# Side-chain changes in a nanobody against a VRR-NUC domain protein

The target was a VRR-NUC domain-containing protein from a Caldilineaceae bacterium. The site comprised a short strand, neighboring loops and parts of two helices, one of them near the C-terminus.

Target sequence: MPRRAAKVDANQNEIVRAIRDAYGPHTVLDLSAVGGGCPDLLIGVRGKNLFAELKTATGKLTNDQIHFHDRWQGQLCVARSLDEVLRIIEMETI

Starting nanobody (VHH): QVQLVESGGGLVQAGGSLRLSCAASGFTISDSHPAWYRQAPGKEREWVAAITSRDGRTRYADSVKGRFTISRDNAKNTVYLQMNSLKPEDTAVYYCNVLSRRRGIITGDYWGQGTQVTVSA

Co-folded model of the target and the binder:
């Protein structure tokens, strides 16, 4: 049975820890308290900066987040699992 | 409705070749990060090859470098994996994965159902 369906319930703390374990302690900044639709994380790896909005499998963007996403012109992703975040980092920074 | 349909798997003798296809519908592959993964029995899924959408570069796992080639045909909205000089160690279920981009944002993570590749000695 292919193992793609287990989007494990990874919380933000687990995701941040895993990024730091894989890429070093100074590769992620937690922005979840900033507000105004700002994504949850700023990830800095291999000379690239990437905003990451973290959602549960069924989570929806708020209106503020939609507004931010529509106007931000830099690198941004929406991810719903740790596995997804790690794959996005590799694809965006290589 | 987004769909990835893989084909081209099968049984082949060592030293042989196979070409896997992954036809995409519901989104445009040219704005995406297509990749191939594989999973052998009792092992974790491993990355095999990818095309980055930012500069179009291809990347390969060390175990397949020089033998496998990933490509895409934007007119057919299809990703390919050409597998040459196959070894029994290449036996696995192969999965097409696409991280889709829309308006500069990666918002989708799509997987095919997988296709079996079996390489006999």
């Amino acid at each position: 049975m292919p193992r793609r369906a287990a989007k494990v319930d990874a919380n933000q703390n687990e995701i941040v820890r895993a990024i730091r374990d894989a890429y070093g302690p100074h590769t992620v900044l937690d922005l979840s308290a900033v507000g105004g639709g700002c994504p949850d994380l700023l990830i800095g790896v291999r000379g690239k900066n990437l905003f990451a909005e973290l959602k549960t499998a069924t989570g929806k963007l708020t209106n503020d987040q939609i507004h931010f996403h529509d106007r931000w012109q830099g690198q941004l992703c929406v991810a719903r699992s740790l596995d997804e975040v790690l794959r996005i980092i590799e694809m965006e920074t290589i | 409705q987004v769909q990835l349909v893989e084909s081209g798997g099968g049984l082949v003798q060592a030293g042989g070749s196979l070409r896997l296809s992954c036809a995409a519908s519901g989104f445009t592959i040219s704005d995406s990060h297509p990749a191939w993964y594989r999973q052998a029995p009792g092992k974790e899924r491993e990355w095999v090859a990818a095309i980055t959408s930012r500069d179009g570069r291809t990347r390969y796992a060390d175990s397949v470098k020089g033998r496998f080639t990933i490509s895409r045909d934007n007119a057919k909205n299809t990703v390919y994996l050409q597998m040459n000089s196959l070894k029994p160690e290449d036996t696995a279920v192969y999965y097409c994965n696409v991280l889709s981009r829309r308006r500069g944002i990666i918002t989708g993570d799509y997987w095919g159902q997988g296709t079996q590749v079996t390489v006999s000695a």

All structures and outcomes described here were computed, and none was measured experimentally. Residues are numbered sequentially along each chain, not by an antibody scheme, and all changes were in the binder.

1. Asp31Gly + Gly104Asn + Ile106Val altered CDR1 and CDR3. Asp31 had no stable contact, Gly104 grazed target Leu76, and Ile106 made backbone hydrogen bonds with target Leu76 and Val78 while resting against Ile88 and Glu92. Predicted binding was greatly improved over the start, and this design became the current lead. Asn104 hydrogen-bonded to the target backbone at Trp72 and Gly74 and extended the backbone pairing at Leu76, while Val106 kept its predecessor's contacts and added target Cys77. Firmer anchoring of CDR3 was a likely reason, although no change was tested alone.

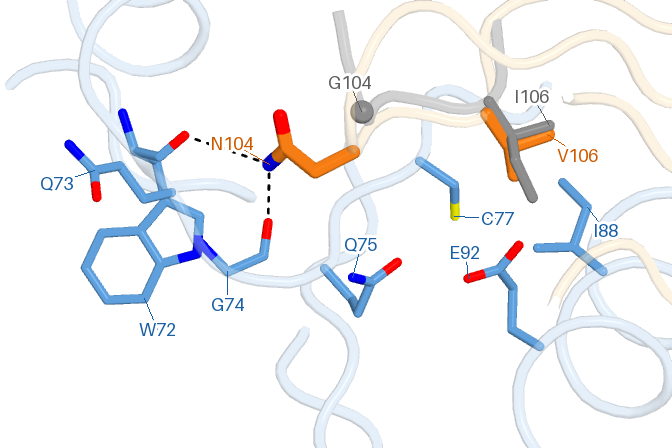
Ile106Val and Gly104Asn near target Trp72, Gly74, Cys77 and Ile88, with old side chains in gray, new ones in orange and target residues in blue. The close-ups each come from a single predicted structure, whose polar contacts are dashed; the discussion ignores those that don't recur across predictions.

2. Arg57Lys exchanged a CDR2 residue that had no lasting contact with the target. Predicted binding was essentially unchanged, and the change was not kept. Lysine also found no partner, consistent with a neutral swap between two positive side chains.

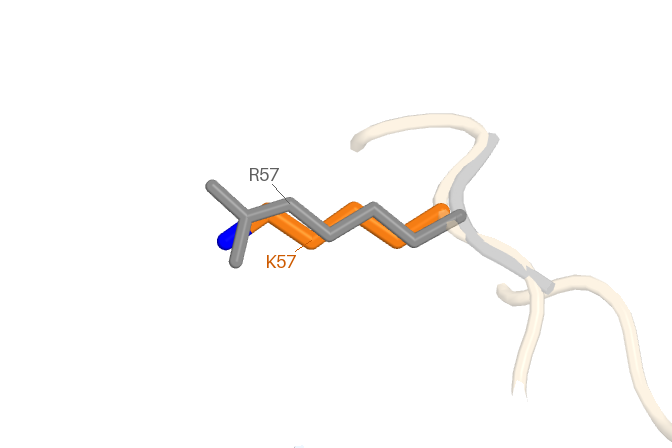
Arg57Lys, with no target residue near enough to be drawn.

3. Arg101Gly + Arg103Tyr + Asn104Gln changed CDR3. Arg101 formed a salt bridge with target Glu92, Arg103 bonded to the target backbone at His69 and Trp72, and Asn104 held the adjoining target loop. The variant came out far behind the current lead in the prediction. It could not be placed reliably on the target, possibly because several polar anchors were disturbed together.

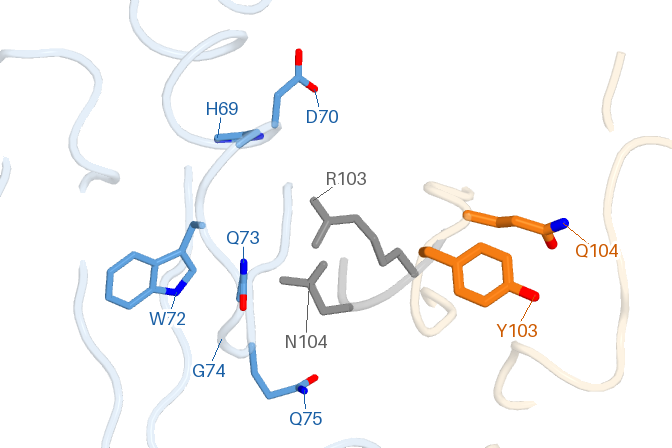
Asn104Gln and Arg103Tyr laid onto the earlier pose, near target His69, Asp70 and Trp72 to Gln75.

4. Arg101Leu + Ile105Phe replaced the CDR3 arginine that bonded to target Gln75 and Glu92 and the isoleucine lying against target His69 and Leu76. The pair was predicted to diminish binding. The binder shifted: Phe105 met target Leu61, Val78 and Arg80, Leu101 hardly reached target Glu92, and Asn104 lost its backbone pairing. Either the missing charge or the bulkier ring could have been responsible.

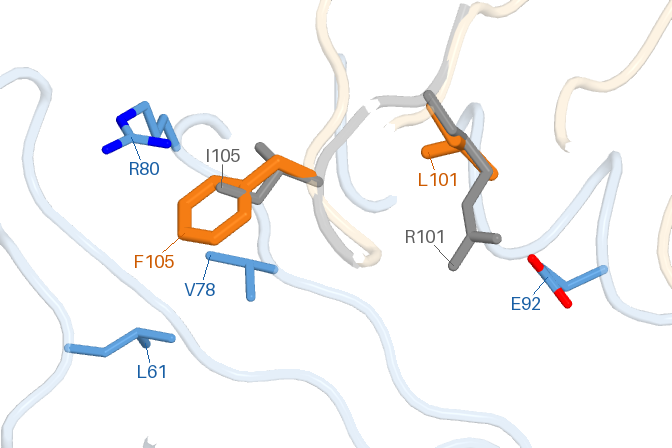
Ile105Phe and Arg101Leu near target Leu61, Val78, Arg80 and Glu92, with the old binder laid onto the new pose.

5. Asn97Pro + Arg103Phe + Val106Leu spanned CDR3. Asn97 hydrogen-bonded to target Arg87, Arg103 bonded to the target backbone, and Val106 lay along the target strand. Predicted binding was sharply reduced, and no dependable binding mode emerged. Proline cannot supply asparagine's hydrogen bond and may have distorted the loop's base, but the effects could not be separated.

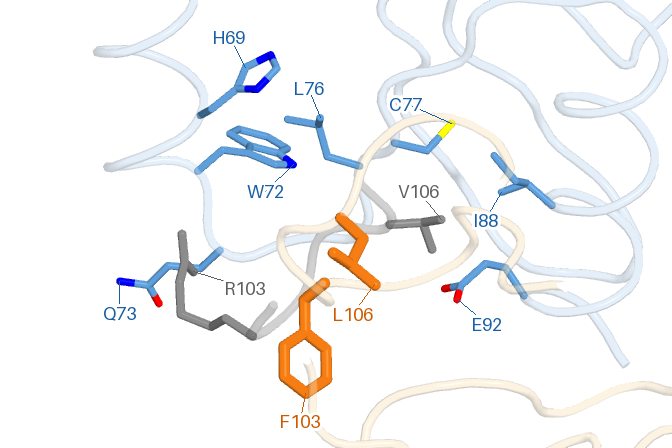
Val106Leu and Arg103Phe laid onto the earlier pose, near target His69, Trp72, Cys77 and Ile88.

6. Pro34Ser + Ile51Leu + Leu99Thr altered each CDR. Pro34 and Ile51 only brushed target Met91, whereas Leu99 sat against Arg87, Ile88 and Met91 of the target's C-terminal helix. This design fell far behind in the prediction and had no credible placement. Losing leucine's hydrophobic contact was a plausible cause, though this trial did not isolate it.

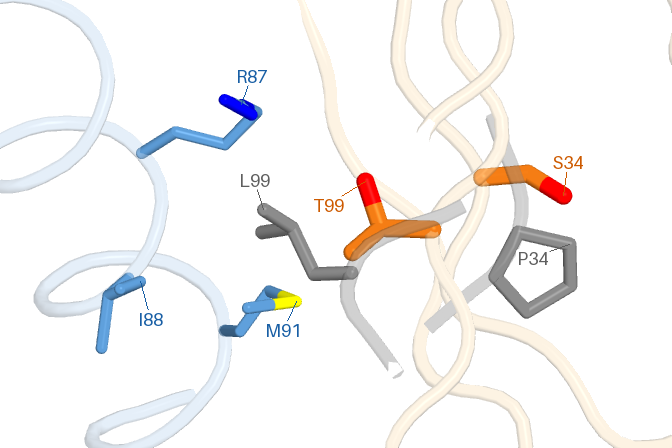
Leu99Thr and Pro34Ser beside target Arg87, Ile88 and Met91.

7. Asn97Gly + Arg103Leu replaced the CDR3 side chains that hydrogen-bonded to target Arg87 and to the backbone of target His69 and Trp72. Predicted binding was greatly reduced, and the structure of the complex was uncertain. Neither replacement can form side-chain hydrogen bonds, which may explain the loss.

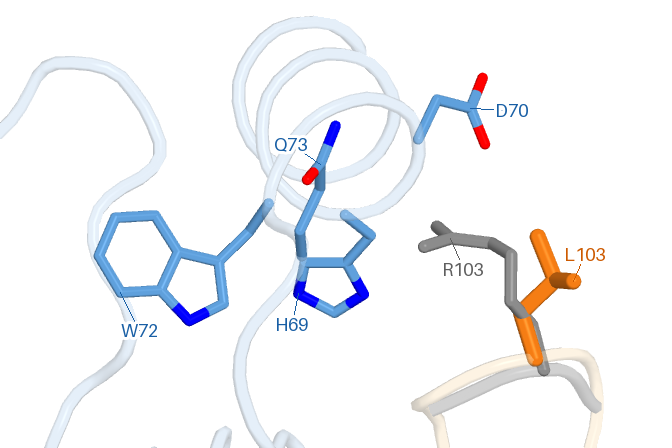
Arg103Leu near target His69, Asp70, Trp72 and Gln73.

8. Leu99Met + Asn104Val changed the CDR3 contacts with the target's C-terminal helix and its Trp72 to Gly74 loop. The combination was predicted to diminish binding severely, leaving no trustworthy arrangement. Valine lacks the amide that bonded to the loop, and methionine may have fitted the helix less well.

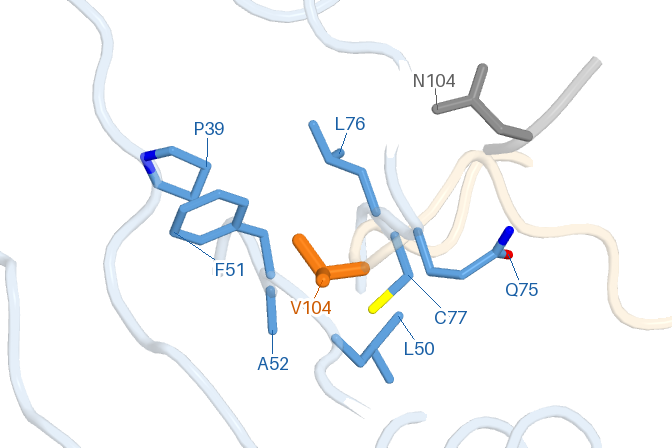
Asn104Val laid onto the earlier pose, near target Phe51, Gln75, Leu76 and Cys77.

9. Asp109Glu lengthened a CDR3 side chain that formed a salt bridge with target Arg87 next to the like-charged target Glu84. The variant came out behind in the prediction. Glu109 kept those contacts, but binder Asn97 and Leu99 both lost their hold on target Arg87. The extra methylene apparently disturbed the arrangement around that arginine.

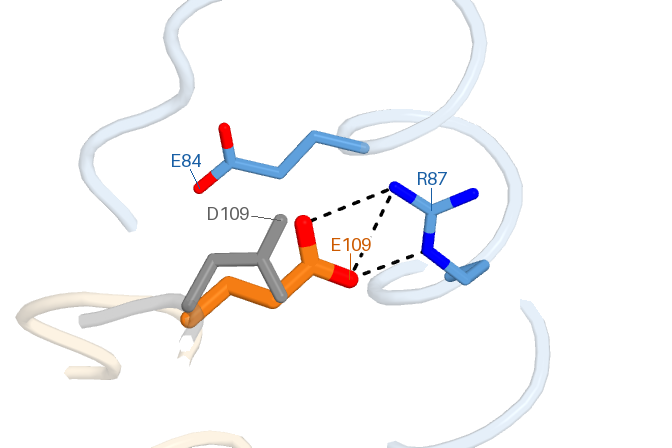
Asp109Glu beside target Glu84 and Arg87.

10. Leu99Tyr + Val106Tyr put aromatic rings at two CDR3 positions that both touched target Ile88. Predicted binding was reduced by a wide margin, with no reliable orientation for the binder. Tyrosine was probably too large or too polar for at least one of these sites.

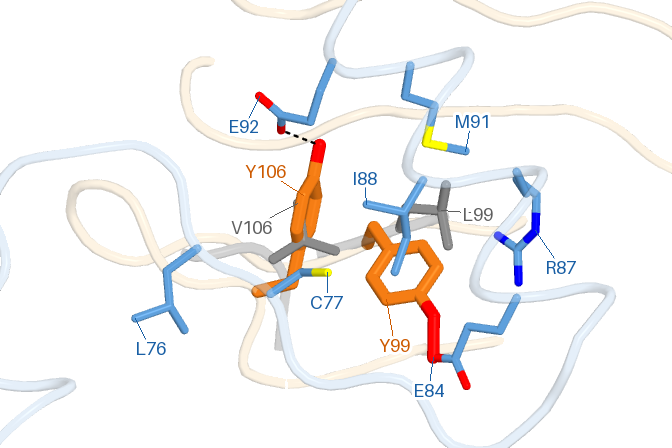
Val106Tyr and Leu99Tyr near target Cys77, Arg87, Ile88 and Met91.

11. His33Phe + Arg101Lys + Val106Ile changed three neighbors of target Glu92, which shared a hydrogen bond with CDR1 His33, a salt bridge with Arg101 and a packing contact with Val106. The prediction put the variant far behind and gave it no settled position. Isoleucine had been accommodated in the starting design, so weaker polar pairing with Glu92 seemed the likelier cause.

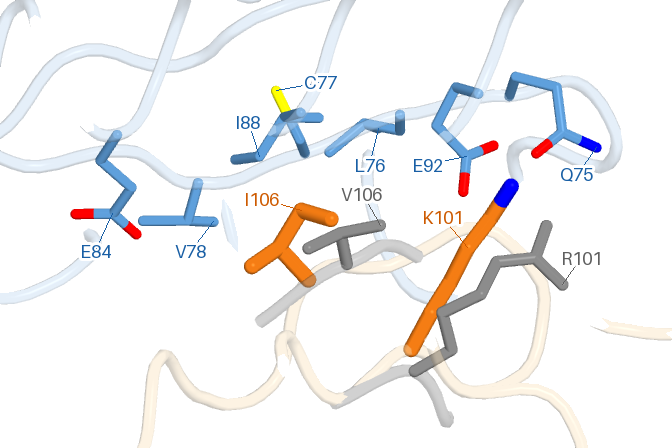
Val106Ile and Arg101Lys laid onto the earlier pose, near target Gln75, Cys77, Ile88 and Glu92.

12. Thr107Val replaced a hydroxyl with a methyl group at a CDR3 position with no persistent target contact. The change was predicted to boost binding and became part of the current lead. Val107 made no stable contact either, and Arg101 lost its hydrogen bond to target Gln75, so the contacts did not explain the gain. Valine may have favored an extended backbone beside the paired Val106.

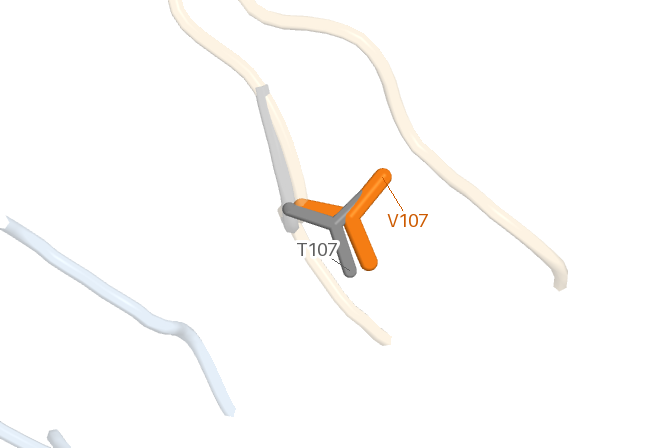
Thr107Val, with no target residue near enough to be drawn.

13. Leu99Thr, now made alone, replaced the CDR3 leucine lying against target Arg87, Ile88 and Met91. Predicted binding was greatly reduced, and the binder could not be positioned with confidence. Threonine was probably too short and polar for this patch, and this change could by itself have accounted for trial 6.

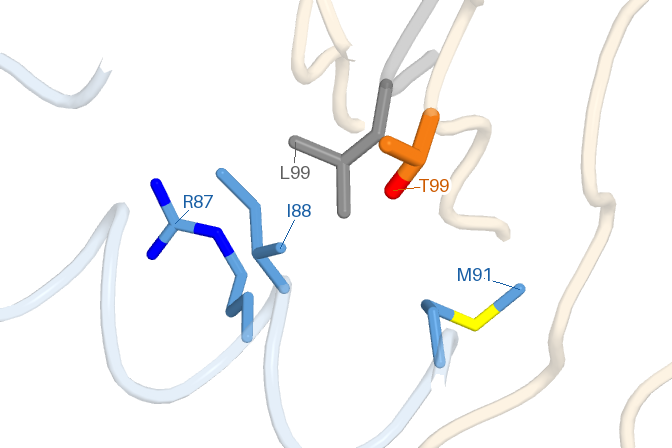
Leu99Thr beside target Arg87, Ile88 and Met91.

14. Asn97Gln + Arg101Met + Asp109His changed the CDR3 partners of target Arg87 (Asn97 and Asp109) and target Glu92 (Arg101). The design came out behind the current lead in the prediction. Gln97 and Met101 made only glancing contact, and His109 touched target Glu84 and Arg87 without a salt bridge. New binder contacts with target Glu90 and Ile94 apparently did not offset the lost polar pairs.

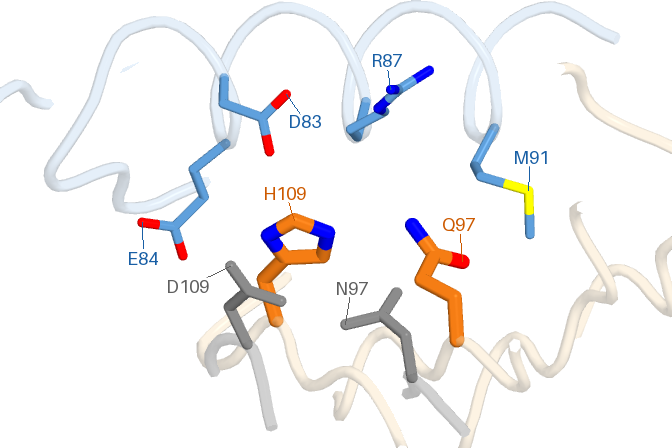
Asp109His and Asn97Gln near target Asp83, Glu84, Arg87 and Met91.

15. Arg103Met + Ile105Thr + Asp109Trp also altered CDR3. In the current lead, Arg103 only skimmed target Asp70 and Trp72, Ile105 rested on target His69 and Leu76, and Asp109 paired with target Arg87. The changes were predicted to diminish binding greatly and yielded no convincing complex. Lost charges, reduced hydrophobic contact and tryptophan's bulk could each have contributed.

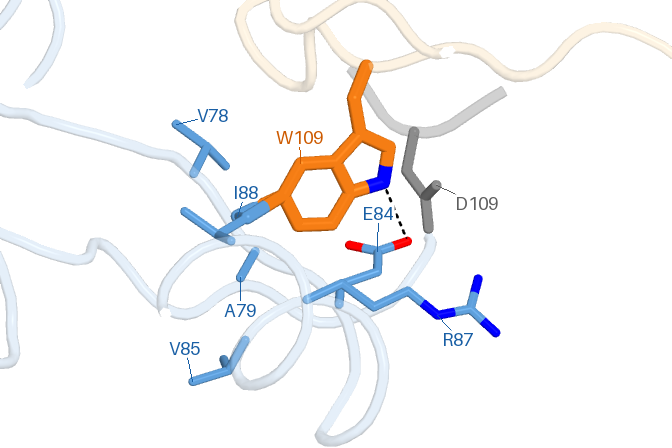
Asp109Trp near target Val78, Glu84, Arg87 and Ile88.

16. Arg103Val singled out the CDR3 arginine that lightly touched target Asp70 and Trp72. The variant came out far behind in the prediction. Val103 had no stable contact, and packing was lost between binder His33 and target Glu92 and between binder Asn104 and target Gln73. These small differences did not fully explain so large a drop. Arginine may have supplied attraction to target Asp70 or supported the loop's shape, consistent with the losses in every other trial that replaced it.

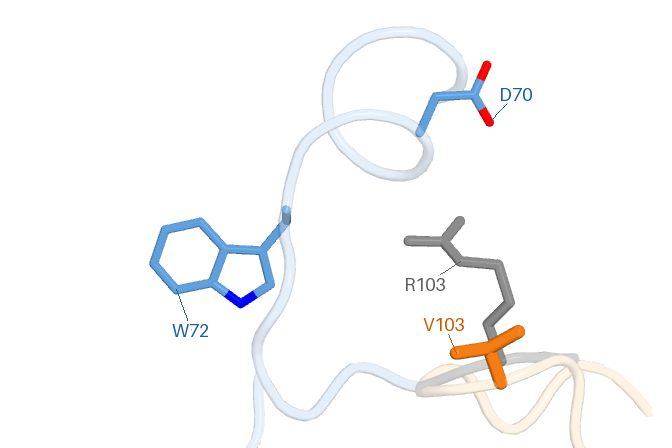
Arg103Val near target Asp70 and Trp72.

17. His33Asn + Arg54Asp + Asn104Arg involved all three CDRs. His33 contacted target Met91 and Glu92, Arg54 lay against target Gln75 and Glu92, and Asn104 bonded to the target loop and strand. Predicted binding was strongly reduced. Asn33 scarcely reached target Glu92, Asp54 had no partner, and Arg104 held only target Gln73. Lost hydrogen bonds and an added negative charge near Glu92 were plausible causes.

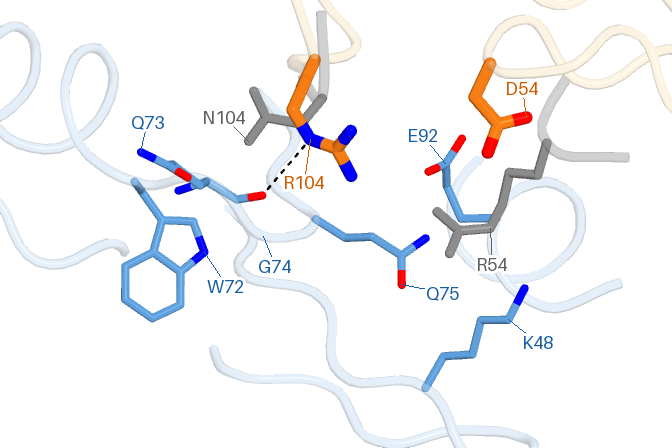
Asn104Arg and Arg54Asp near target Lys48, Gln73, Gln75 and Glu92.

18. Pro34Ser + Ile105Val changed a CDR1 residue that grazed target Met91 and a CDR3 residue resting on target His69 and Leu76. Predicted binding was improved, and both changes were kept. Ser34 remained marginal, and Val105 retained only target Leu76. Binder Arg57 gained packing against target Ile94, while Leu99 lost contact with target Arg87 and Val106 with target Glu92. A small adjustment in fit was possible, but the contacts offered no clear explanation, and neither change could be credited alone.

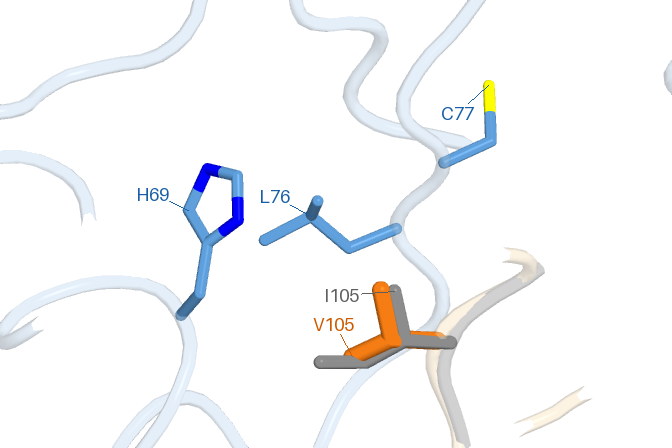
Ile105Val beside target His69, Leu76 and Cys77.

The best design came from trial 18 and carried Asp31Gly + Pro34Ser + Gly104Asn + Ile105Val + Ile106Val + Thr107Val. It came out far ahead of the start in the prediction, with a confidently modelled interface.

Final sequence: QVQLVESGGGLVQAGGSLRLSCAASGFTISGSHSAWYRQAPGKEREWVAAITSRDGRTRYADSVKGRFTISRDNAKNTVYLQMNSLKPEDTAVYYCNVLSRRRNVVVGDYWGQGTQVTVSA

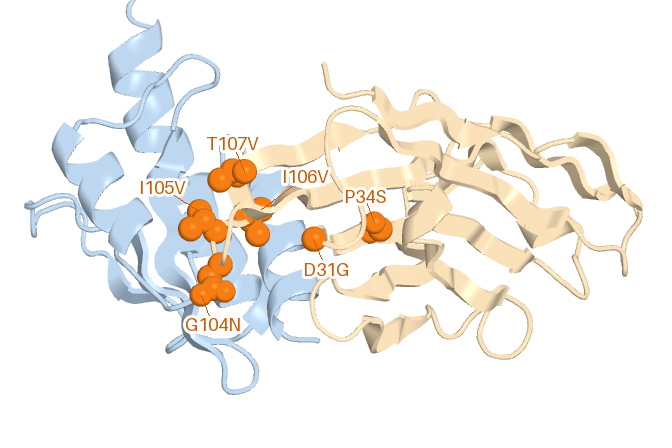
The final complex, with the target in pale blue, the binder in pale orange and side chains that differ from the start as orange spheres.

The predictions favored a CDR3 whose backbone paired with target Leu76 and Val78, with asparagine at binder position 104 and compact aliphatic residues, here valines, at 105 to 107. On the target's C-terminal helix, they favored binder Leu99 covering Ile88 and Met91, flanked by polar partners: Asn97 and a short Asp109 for target Arg87, and His33 and Arg101 for target Glu92. Framework Tyr37 and Trp111 also lay against target Arg87, while CDR2 contacted target Glu90, Met91 and Ile94. Binder Arg103 was worth retaining despite its sparse contacts.

Single changes argued against threonine at binder position 99, valine at 103 and glutamate at 109. Combined changes argued, less specifically, against aromatic bulk at 99, 105 or 106, against replacing Asn104, and against removing the polar partners of target Arg87 and Glu92.